# Fitting an antibody to vitellogenin-1

The surface in question on Caenorhabditis elegans vitellogenin-1 is a patch of strands and neighboring loops, where hydrophobic side chains lie among charged and polar ones. The binder is an antibody Fv, with heavy and light variable domains called VH and VL. Every structure and outcome here is computed, and none is measured.

Target sequence: SVCKVQKNQIRTFDDVLYNTPLTTCYSLIAKDCSEEPTFAVLSKKTEKNSEEMIIKVIRGEQEIVAQLQNEEIRVKVDGKKILSEDYSAHQIERLGESDIVIELPEGEVRFDGYTIKTQLPSYSRKNQLCGLCGNNDDESTNEFYTSDNTETKDIEEFHRSYLLKNEECE

Starting design: VH: EVQLVQSGAEVKKPGSSVKVSCKASGGTFSIYVISWVRQAPGQGLEWMGVIRPIFGKANYAQKFQGRVTITADESTSTAYMELSSLRSEDTAVYYCARSPNYWTAFDYWGQGTLVTVSS VL: NFMLTQPHSVSESPGKTVTISCTRSSGSIASDYVQWYQQRPGSAPTTVIYEDNERPSGVPDRFSGSIDSSSNSASLTISGLKTEDEADYYCQSYDSSNHGWVFGGGTKLTVL

Here is the predicted structure of the unmutated complex.
């Protein structure tokens, strides 16, 4: 299953397409919501009216932040900028000048500054997924679960439940 | 503004348990790391354990393993620390503290909660 | 686990400079960031240095941090000492091998 985020739209793991006007605050894109969580993928816009994003992947105790700078992907691991020759030591692969893959315990995230693709195995019963990418239950109906696991048909309520607001973003 | 507000002081008997709360405001609770640190009278700071609420999983200092439970409730932005089988040497001020990740400083601290264990 | 060792106390006159050491018992001091906290009596600690040598907003530039790999230690240096600097100071690092934080024993700074 693949979830794709680009151009203010999300195509969920269950192939549901909807508009998501990401902000300069982080939103939860996809998270392992099982009893033993292993990863979280978050994203925000670089600027209010930009299609360019910053991605944050939390993988255990490790935090990976990537963004496009000067047409080249810049990666920080645990707050430290790393060079492309060190990517493999952190389970990151450079596919091109501005295109990377970040490994997850049971999948991967591909990012190029404008598109986030989260790919997870369709067979994984351990991944109770939550976030803007949906729960990956093979149901394509317009049913969304908020961060407190409440079913809603209100897409704005769904978006708000995964938005991580603070005083420094809008 | 970021604040960590802890529950009030408690007096407990040996062998009982205490649960201290830490409510976060003014920030994104889920992605931060919340630690519990205690300080006995006249002593230094002692780290007890940590939780990252977005994952809900805690790690504990070996000294407290089996006696401490740390949890988080994302919906209320509140972390909890429960210490069981209390002894007189557990008398201390208990702090919660926040950090953005596992490698940097605790940038905000709660006001502290005095727990007194006496017979 | 490693330990972080600090002098029990230091003292110095207003306007002078003091350095508080933090020596790591095993593994390299450079392997993990060092933080420094100030704690006044009756108050929670506050950060004065993070990630070896960075200052939080609002902390005066007379506070500085450094790492010395040859002595396997970190140092907090406070120049232009003021009476309000009188406090306990703690160093701290994350121990990634044991998934936990380690505090130094603390240093009481007296400004005479």
């Amino acid at each position: 299953s693949v979830c794709k985020v680009q151009k203010n739209q999300i195509r969920t793991f269950d192939d549901v397409l909807y508009n998501t006007p990401l902000t300069t605050c982080y939103s939860l894109i996809a998270k392992d919501c099982s009893e033993e969580p292993t990863f979280a993928v978050l994203s925000k816009k670089t600027e209010k009216n930009s299609e360019e994003m910053i991605i944050k992947v939390i993988r255990g105790e490790q935090e990976i932040v990537a963004q496009l700078q000067n047409e080249e992907i810049r990666v920080k691991v645990d707050g430290k900028k790393i060079l492309s020759e060190d990517y493999s030591a952190h389970q990151i692969e450079r596919l091109g000048e501005s295109d990377i893959v970040i490994e997850l315990p049971e999948g991967e995230v591909r990012f190029d500054g404008y598109t986030i693709k989260t790919q997870l195995p369709s067979y994984s019963r351990k991944n109770q997924l939550c976030g803007l990418c949906g729960n990956n239950d093979d149901e394509s109906t317009n049913e969304f679960y908020t961060s407190d696991n409440t079913e809603t048909k209100d897409i704005e309520e769904f978006h708000r439940s995964y938005l991580l607001k603070n005083e420094e973003c809008e | 503004e970021v604040q960590l507000v802890q529950s009030g002081a408690e007096v407990k008997k040996p062998g009982s348990s205490v649960k201290v709360s830490c409510k976060a405001s003014g920030g994104t609770f889920s992605i931060y790391v919340i630690s519990w640190v205690r300080q006995a009278p006249g002593q230094g700071l002692e780290w007890m354990g940590v939780i990252r609420p977005i994952f809900g999983k805690a790690n504990y200092a070996q000294k407290f393993q089996g006696r401490v439970t740390i949890t988080a409730d994302e919906s209320t932005s509140t972390a909890y620390m429960e210490l069981s089988s209390l002894r007189s040497e557990d008398t201390a001020v208990y702090y919660c503290a926040r950090s953005p990740n596992y490698w940097t400083a605790f940038d905000y601290w709660g006001q502290g909660t005095l727990v007194t264990v006496s017979s | 686990n490693f330990m972080l060792t600090q002098p029990h106390s230091v003292s110095e006159s207003p306007g002078k400079t003091v350095t508080i050491s933090c020596t790591r018992s095993s593994g390299s001091i450079a392997s993990d960031y060092v933080q420094w906290y100030q704690q006044r009596p009756g108050s929670a600690p506050t950060t004065v240095i993070y990630e070896d040598n960075e200052r939080p907003s609002g902390v005066p530039d007379r506070f500085s941090g450094s790492i010395d790999s040859s002595s396997n230690s970190a140092s907090l240096t406070i120049s232009g000492l003021k009476t309000e600097d009188e406090a306990d100071y703690y160093c701290q690092s994350y121990d990634s091998s044991n998934h936990g934080w380690v505090f130094g024993g603390g240093t009481k700074l007296t400004v005479l």

Numbering runs sequentially along each chain, and binder residues carry a VH or VL label. Each mutant is built on the running best and compared with it. At first that is the starting design, which the calculation cannot place reliably on the target.

## CDR-H3 and the surrounding loops

What happens with VH p.Trp103Leu in CDR-H3 and VL p.His99Tyr in CDR-L3?

Prediction: The pair is computed to be neutral, faring as poorly as the start, which remains the running best. Neither design settles into a dependable position, so there are no contacts to interpret.

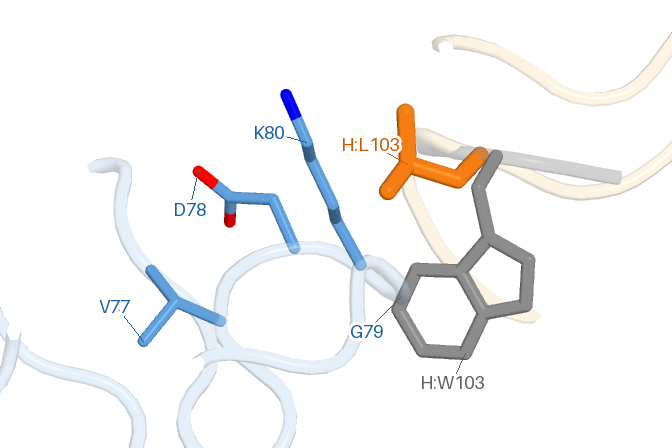
VH p.Trp103Leu near target Asp78 and Lys80, with the old binder laid onto the new pose, the old side chain gray, the new one orange and target residues blue. The close-ups each come from a single predicted structure, whose polar contacts are dashed; the text counts only contacts that most of the models share.

How about VH p.Thr28Phe in CDR-H1 with VH p.Asn59Arg in CDR-H2?

Prediction: The calculation is indifferent, and the start stays. An added aromatic ring and positive charge leave the placement uncertain.

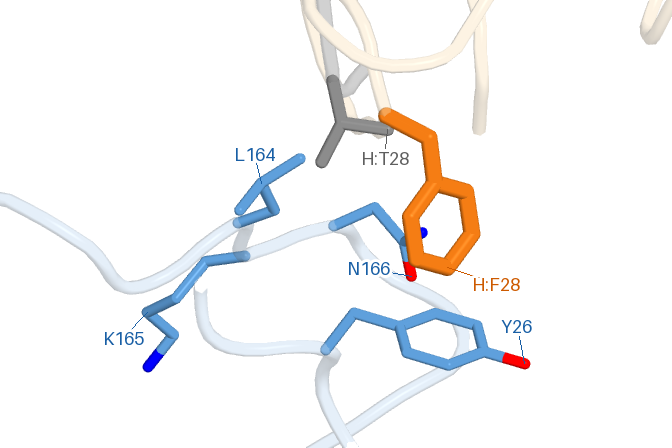
VH p.Thr28Phe near target Tyr26, Leu164 and Asn166.

What do VH p.Asn59Tyr and VH p.Trp103Arg do together?

Prediction: They are strongly favored by the calculation, giving a new running best. The binder now has a defined position, with VH Arg103 lying against target Asp78 in a salt bridge, while VH Tyr59 only grazes target Glu61. Charge pairing is a plausible reason, since neither tryptophan nor leucine can offer it, but this mutant does not separate the edits.

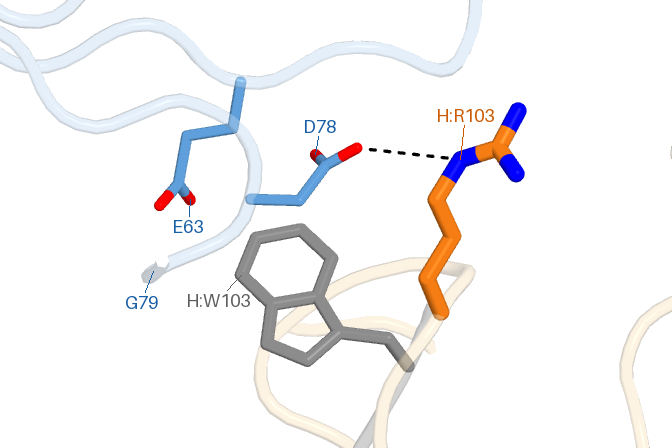
VH p.Trp103Arg with target Glu63, Asp78 and Gly79.

## CDR-H1 and CDR-H2

Does anything change with VH p.Gly27Gln in CDR-H1 and VH p.Arg52Lys in CDR-H2?

Prediction: This mutant is computed to be unfavorable and is dropped. VH Gln27 rests against target Lys165, where glycine only brushes target Asn166, and VH Lys52 keeps arginine's contact with target Ile58. Although other contacts appear, VH Thr28 loses its hydrogen bond to target Asn166 and VH Asn101 no longer packs against target Asp78. Those losses may outweigh the gains.

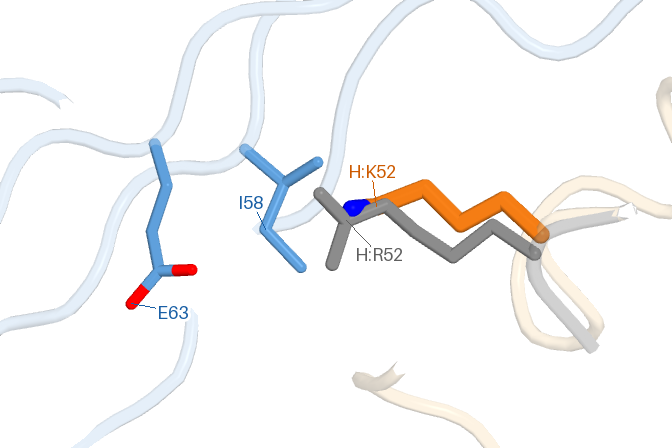
VH p.Arg52Lys with target Ile58 and Glu63.

What follows from VH p.Ser30Leu in CDR-H1 plus the reversion VH p.Tyr59Asn?

Prediction: The calculation favors the pair, and both carry forward. VH Leu30 reaches target Leu164, where serine has no lasting contact, and VH Asn59 gives up only a faint touch on target Glu61. VH Ile54 also gains target Ala40 and Ile58, while VH Phe55 leaves target Gly60. Added hydrophobic packing may explain the gain.

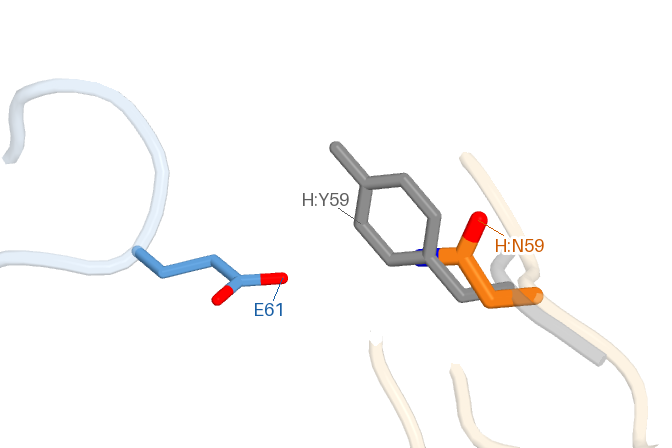
VH p.Tyr59Asn with target Glu61.

And the reversion VH p.Leu30Ser, paired with VL p.Ser96Tyr in CDR-L3?

Prediction: Computed to be favorable, this becomes the running best. VH Ser30 now touches target Leu164 too, so that contact does not require leucine. Neither residue at VL 96 engages the target consistently. VH Lys57 gains target Glu36 as VH Ile54 loses its recent contacts, a trade that does not clearly explain the result.

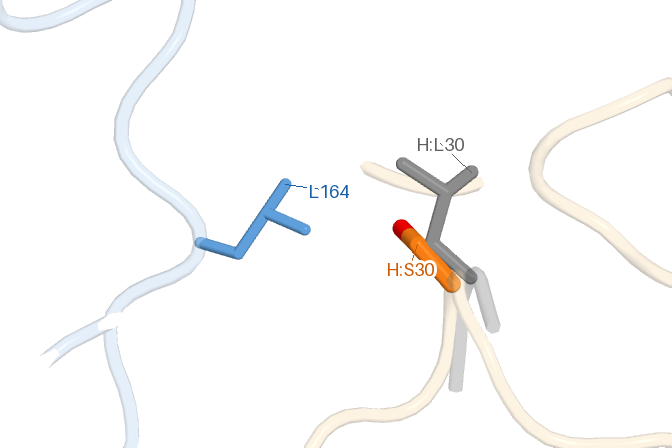
VH p.Leu30Ser with target Leu164.

What is the effect of VH p.Thr28Tyr with VH p.Ala105Pro in CDR-H3?

Prediction: It is computed to be about neutral, and neither edit is kept. VH Thr28 contacts target Leu164 and hydrogen bonds to target Asn166. Tyrosine lies against both and also reaches target Tyr26, hydrogen bonding to its backbone. VH 105 has no steady contact either way, and gains and losses elsewhere may cancel out.

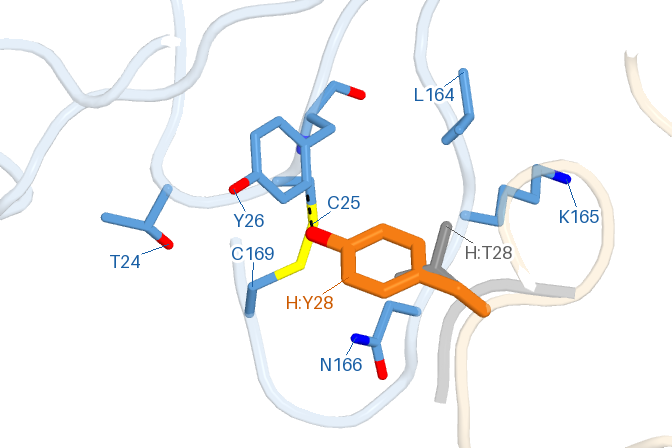
VH p.Thr28Tyr among target Tyr26, Leu164 and Asn166.

## The hydrophobic patch and the acidic loops

How does the design respond to VH p.Ile31Glu (CDR-H1), VH p.Phe55Leu (CDR-H2), VH p.Tyr102Lys (CDR-H3) and VL p.Glu51Trp (CDR-L2)?

Prediction: The set is strongly disfavored by the calculation and discarded. VH 31 moves from target Lys56 and Ile58 to target Leu164 and Asn166. VH Leu55 stays on the patch around target Phe39 but misses the ring's contact with target Ala40. VH Lys102 adds a salt bridge to target Glu61, which tyrosine simply rests against, yet VL 51 loses its bridge to target Lys80, as does VH Arg52 to target Glu63. Poorer hydrophobic cover and broken charge pairs probably both contribute.

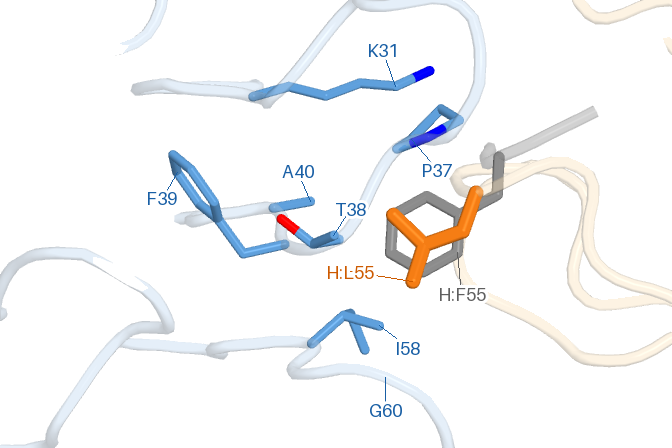
VH p.Phe55Leu with target Pro37, Phe39, Ala40 and Ile58.

What about VH p.Gly27Gln, VH p.Ile54Tyr, VH p.Tyr102Ile and VH p.Arg103Tyr across the heavy loops, with VL p.Tyr94His in CDR-L3?

Prediction: These are computed to be highly unfavorable, so the running best stands. The binder no longer has a reliable position. In the running best, VH Ile54 meets target Leu42, VH Arg103 pairs with target Asp78, and VH Tyr102 and VL Tyr94 lie against target Glu61, the latter with a hydrogen bond. Losing the arginine fits the earlier pattern at VH 103, but no single edit can be blamed.

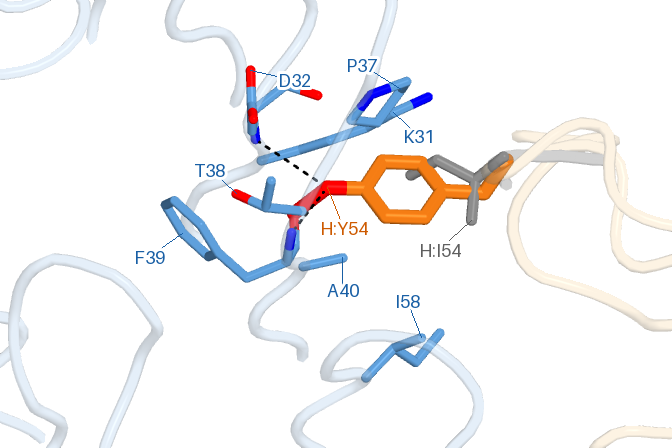
VH p.Ile54Tyr near target Lys31, Phe39 and Ile58, with the old binder laid onto the new pose.

## Around target Leu164 and the edges of the interface

What comes of combining VH p.Thr28Tyr, the CDR-H3 edits VH p.Pro100Glu and VH p.Ala105Pro, and the CDR-L3 edits VL p.Tyr96Arg and VL p.Trp101Tyr?

Prediction: The combination is favored by the calculation, and all of it carries forward. VH Tyr28 again reaches target Tyr26, and framework VH Ser75 gains a backbone hydrogen bond to target Lys165. VH 100 only skims target Glu63 before and after, and the other edited sites make no lasting contact. Since the VH 28 and 105 edits are neutral as a pair, the additional edits seem to matter, though the contacts do not show how.

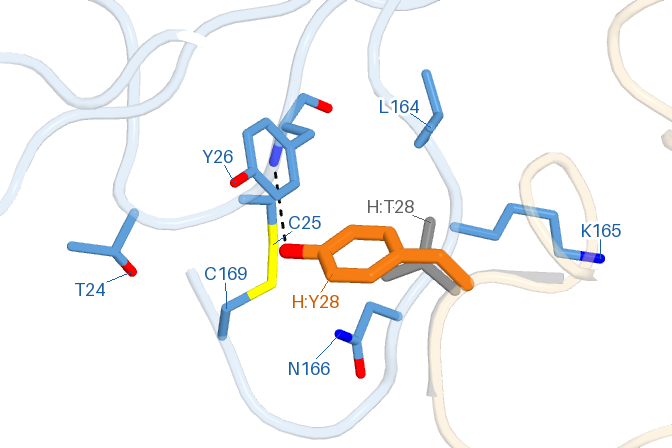
VH p.Thr28Tyr with target Tyr26, Leu164, Lys165 and Asn166.

How do VH p.Pro105His and the CDR-L3 edits VL p.Asn98Leu and VL p.Tyr101Trp fare?

Prediction: The calculation disfavors them, and none is kept. These sites have no steady target contact before or after, so the effect is probably indirect. VH Asn101 rearranges its contacts, VH Arg52 loses its salt bridge to target Glu63, and VH Arg103 stops packing against target Asp78.

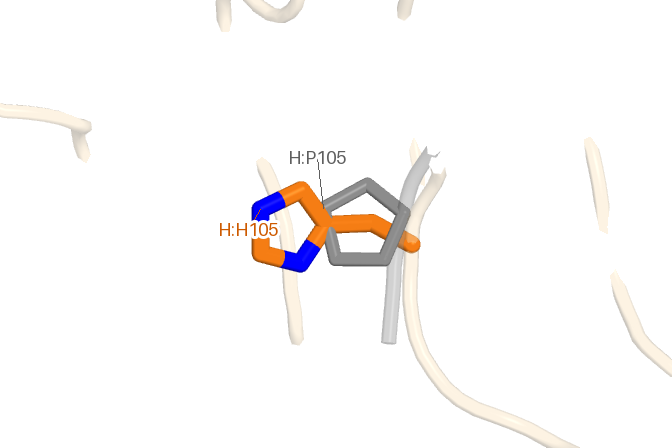
VH p.Pro105His, with no target residue close enough to draw.

What if VL p.Tyr101Trp comes with VH p.Ser30Asp?

Prediction: This pair is computed to be slightly favorable and joins the running best. VH Asp30 rests against target Leu164, which serine does not steadily touch in the preceding design, and VH Asn101 gains target Glu63. VL 101 still has no lasting contact. Aspartate is no obvious partner for leucine, so the small gain lacks a clear chemical explanation.

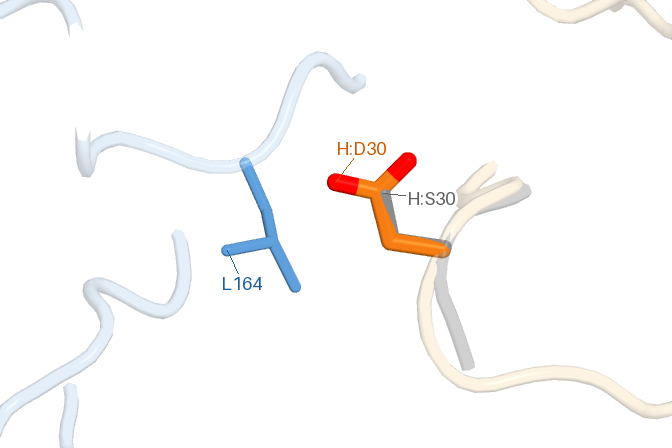
VH p.Ser30Asp with target Leu164.

Where do VH p.Asp30Ser, VH p.Tyr108Ser in CDR-H3 and VL p.Asn98Leu lead?

Prediction: The calculation finds little difference, leaving the running best unchanged. Serine keeps the contact with target Leu164, suggesting that the charge at VH 30 matters little. The other edited sites form no steady contacts.

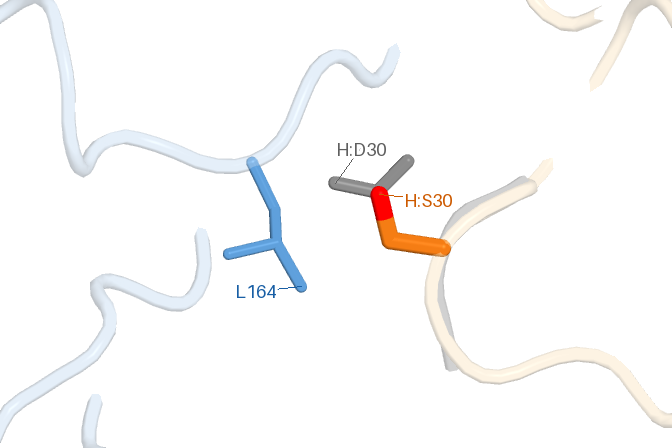
VH p.Asp30Ser with target Leu164.

What do VH p.Gly26Asn in CDR-H1 and VH p.Phe55Met bring?

Prediction: They are computed to be roughly neutral and are not adopted. VH Asn26 turns a glancing contact with target Glu167 into a backbone hydrogen bond. VH Met55 retains target Pro37, Phe39 and Ile58, exchanging target Ala40 for Thr38, while VH Ile31 and VH Ile54 slip off target Leu42. Methionine's flexible, nonpolar chain may be a workable substitute for the ring.

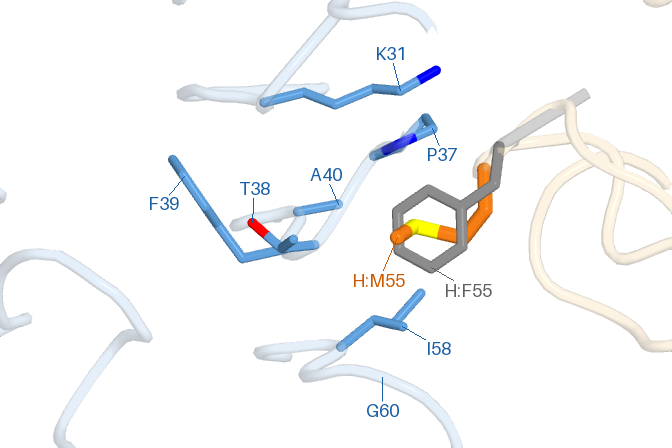
VH p.Phe55Met with target Pro37, Thr38, Phe39 and Ile58.

## The whole interface

The overall best is strongly favored by the calculation over the start and has a confidently predicted interface. It carries VH p.Thr28Tyr, VH p.Ser30Asp, VH p.Pro100Glu, VH p.Trp103Arg, VH p.Ala105Pro and VL p.Ser96Arg.

Final design: VH: EVQLVQSGAEVKKPGSSVKVSCKASGGYFDIYVISWVRQAPGQGLEWMGVIRPIFGKANYAQKFQGRVTITADESTSTAYMELSSLRSEDTAVYYCARSENYRTPFDYWGQGTLVTVSS VL: NFMLTQPHSVSESPGKTVTISCTRSSGSIASDYVQWYQQRPGSAPTTVIYEDNERPSGVPDRFSGSIDSSSNSASLTISGLKTEDEADYYCQSYDRSNHGWVFGGGTKLTVL

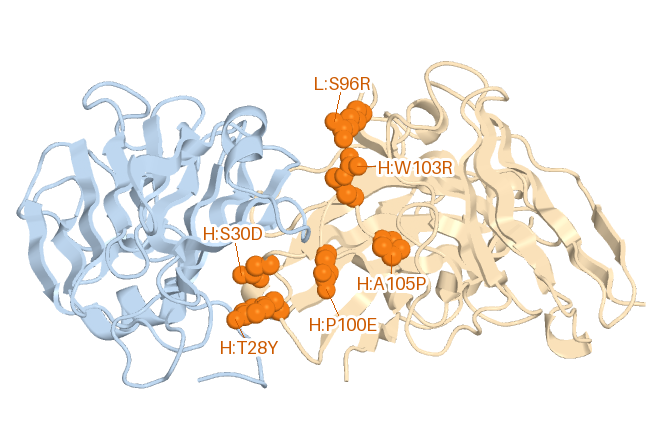
The final complex, with the target pale blue, the binder pale orange and side chains that differ from the start as orange spheres.

The predictions favor nonpolar side chains at VH 31, 54 and 55, covering target Pro37, Phe39, Ala40, Leu42 and Ile58. Around that patch they favor complementary charges: VH Arg103 by target Asp78, VH Arg52 by target Glu63, VH Lys57 by target Glu36 and VL Glu51 by target Lys80. Polar aromatics at VH 102, VL 94 and VL 99 surround target Glu61, while VH Tyr28 spans target Tyr26, Leu164 and Asn166. VH 30 tolerates several side chains.

The predictions argue against combinations that put charge at VH 31, remove those charge partners or replace the tyrosines beside target Glu61, although none of these edits is tested alone. Even CDR-H3 and CDR-L3 positions with no target contact deserve care, because editing them can unsettle the modelled contacts of other residues.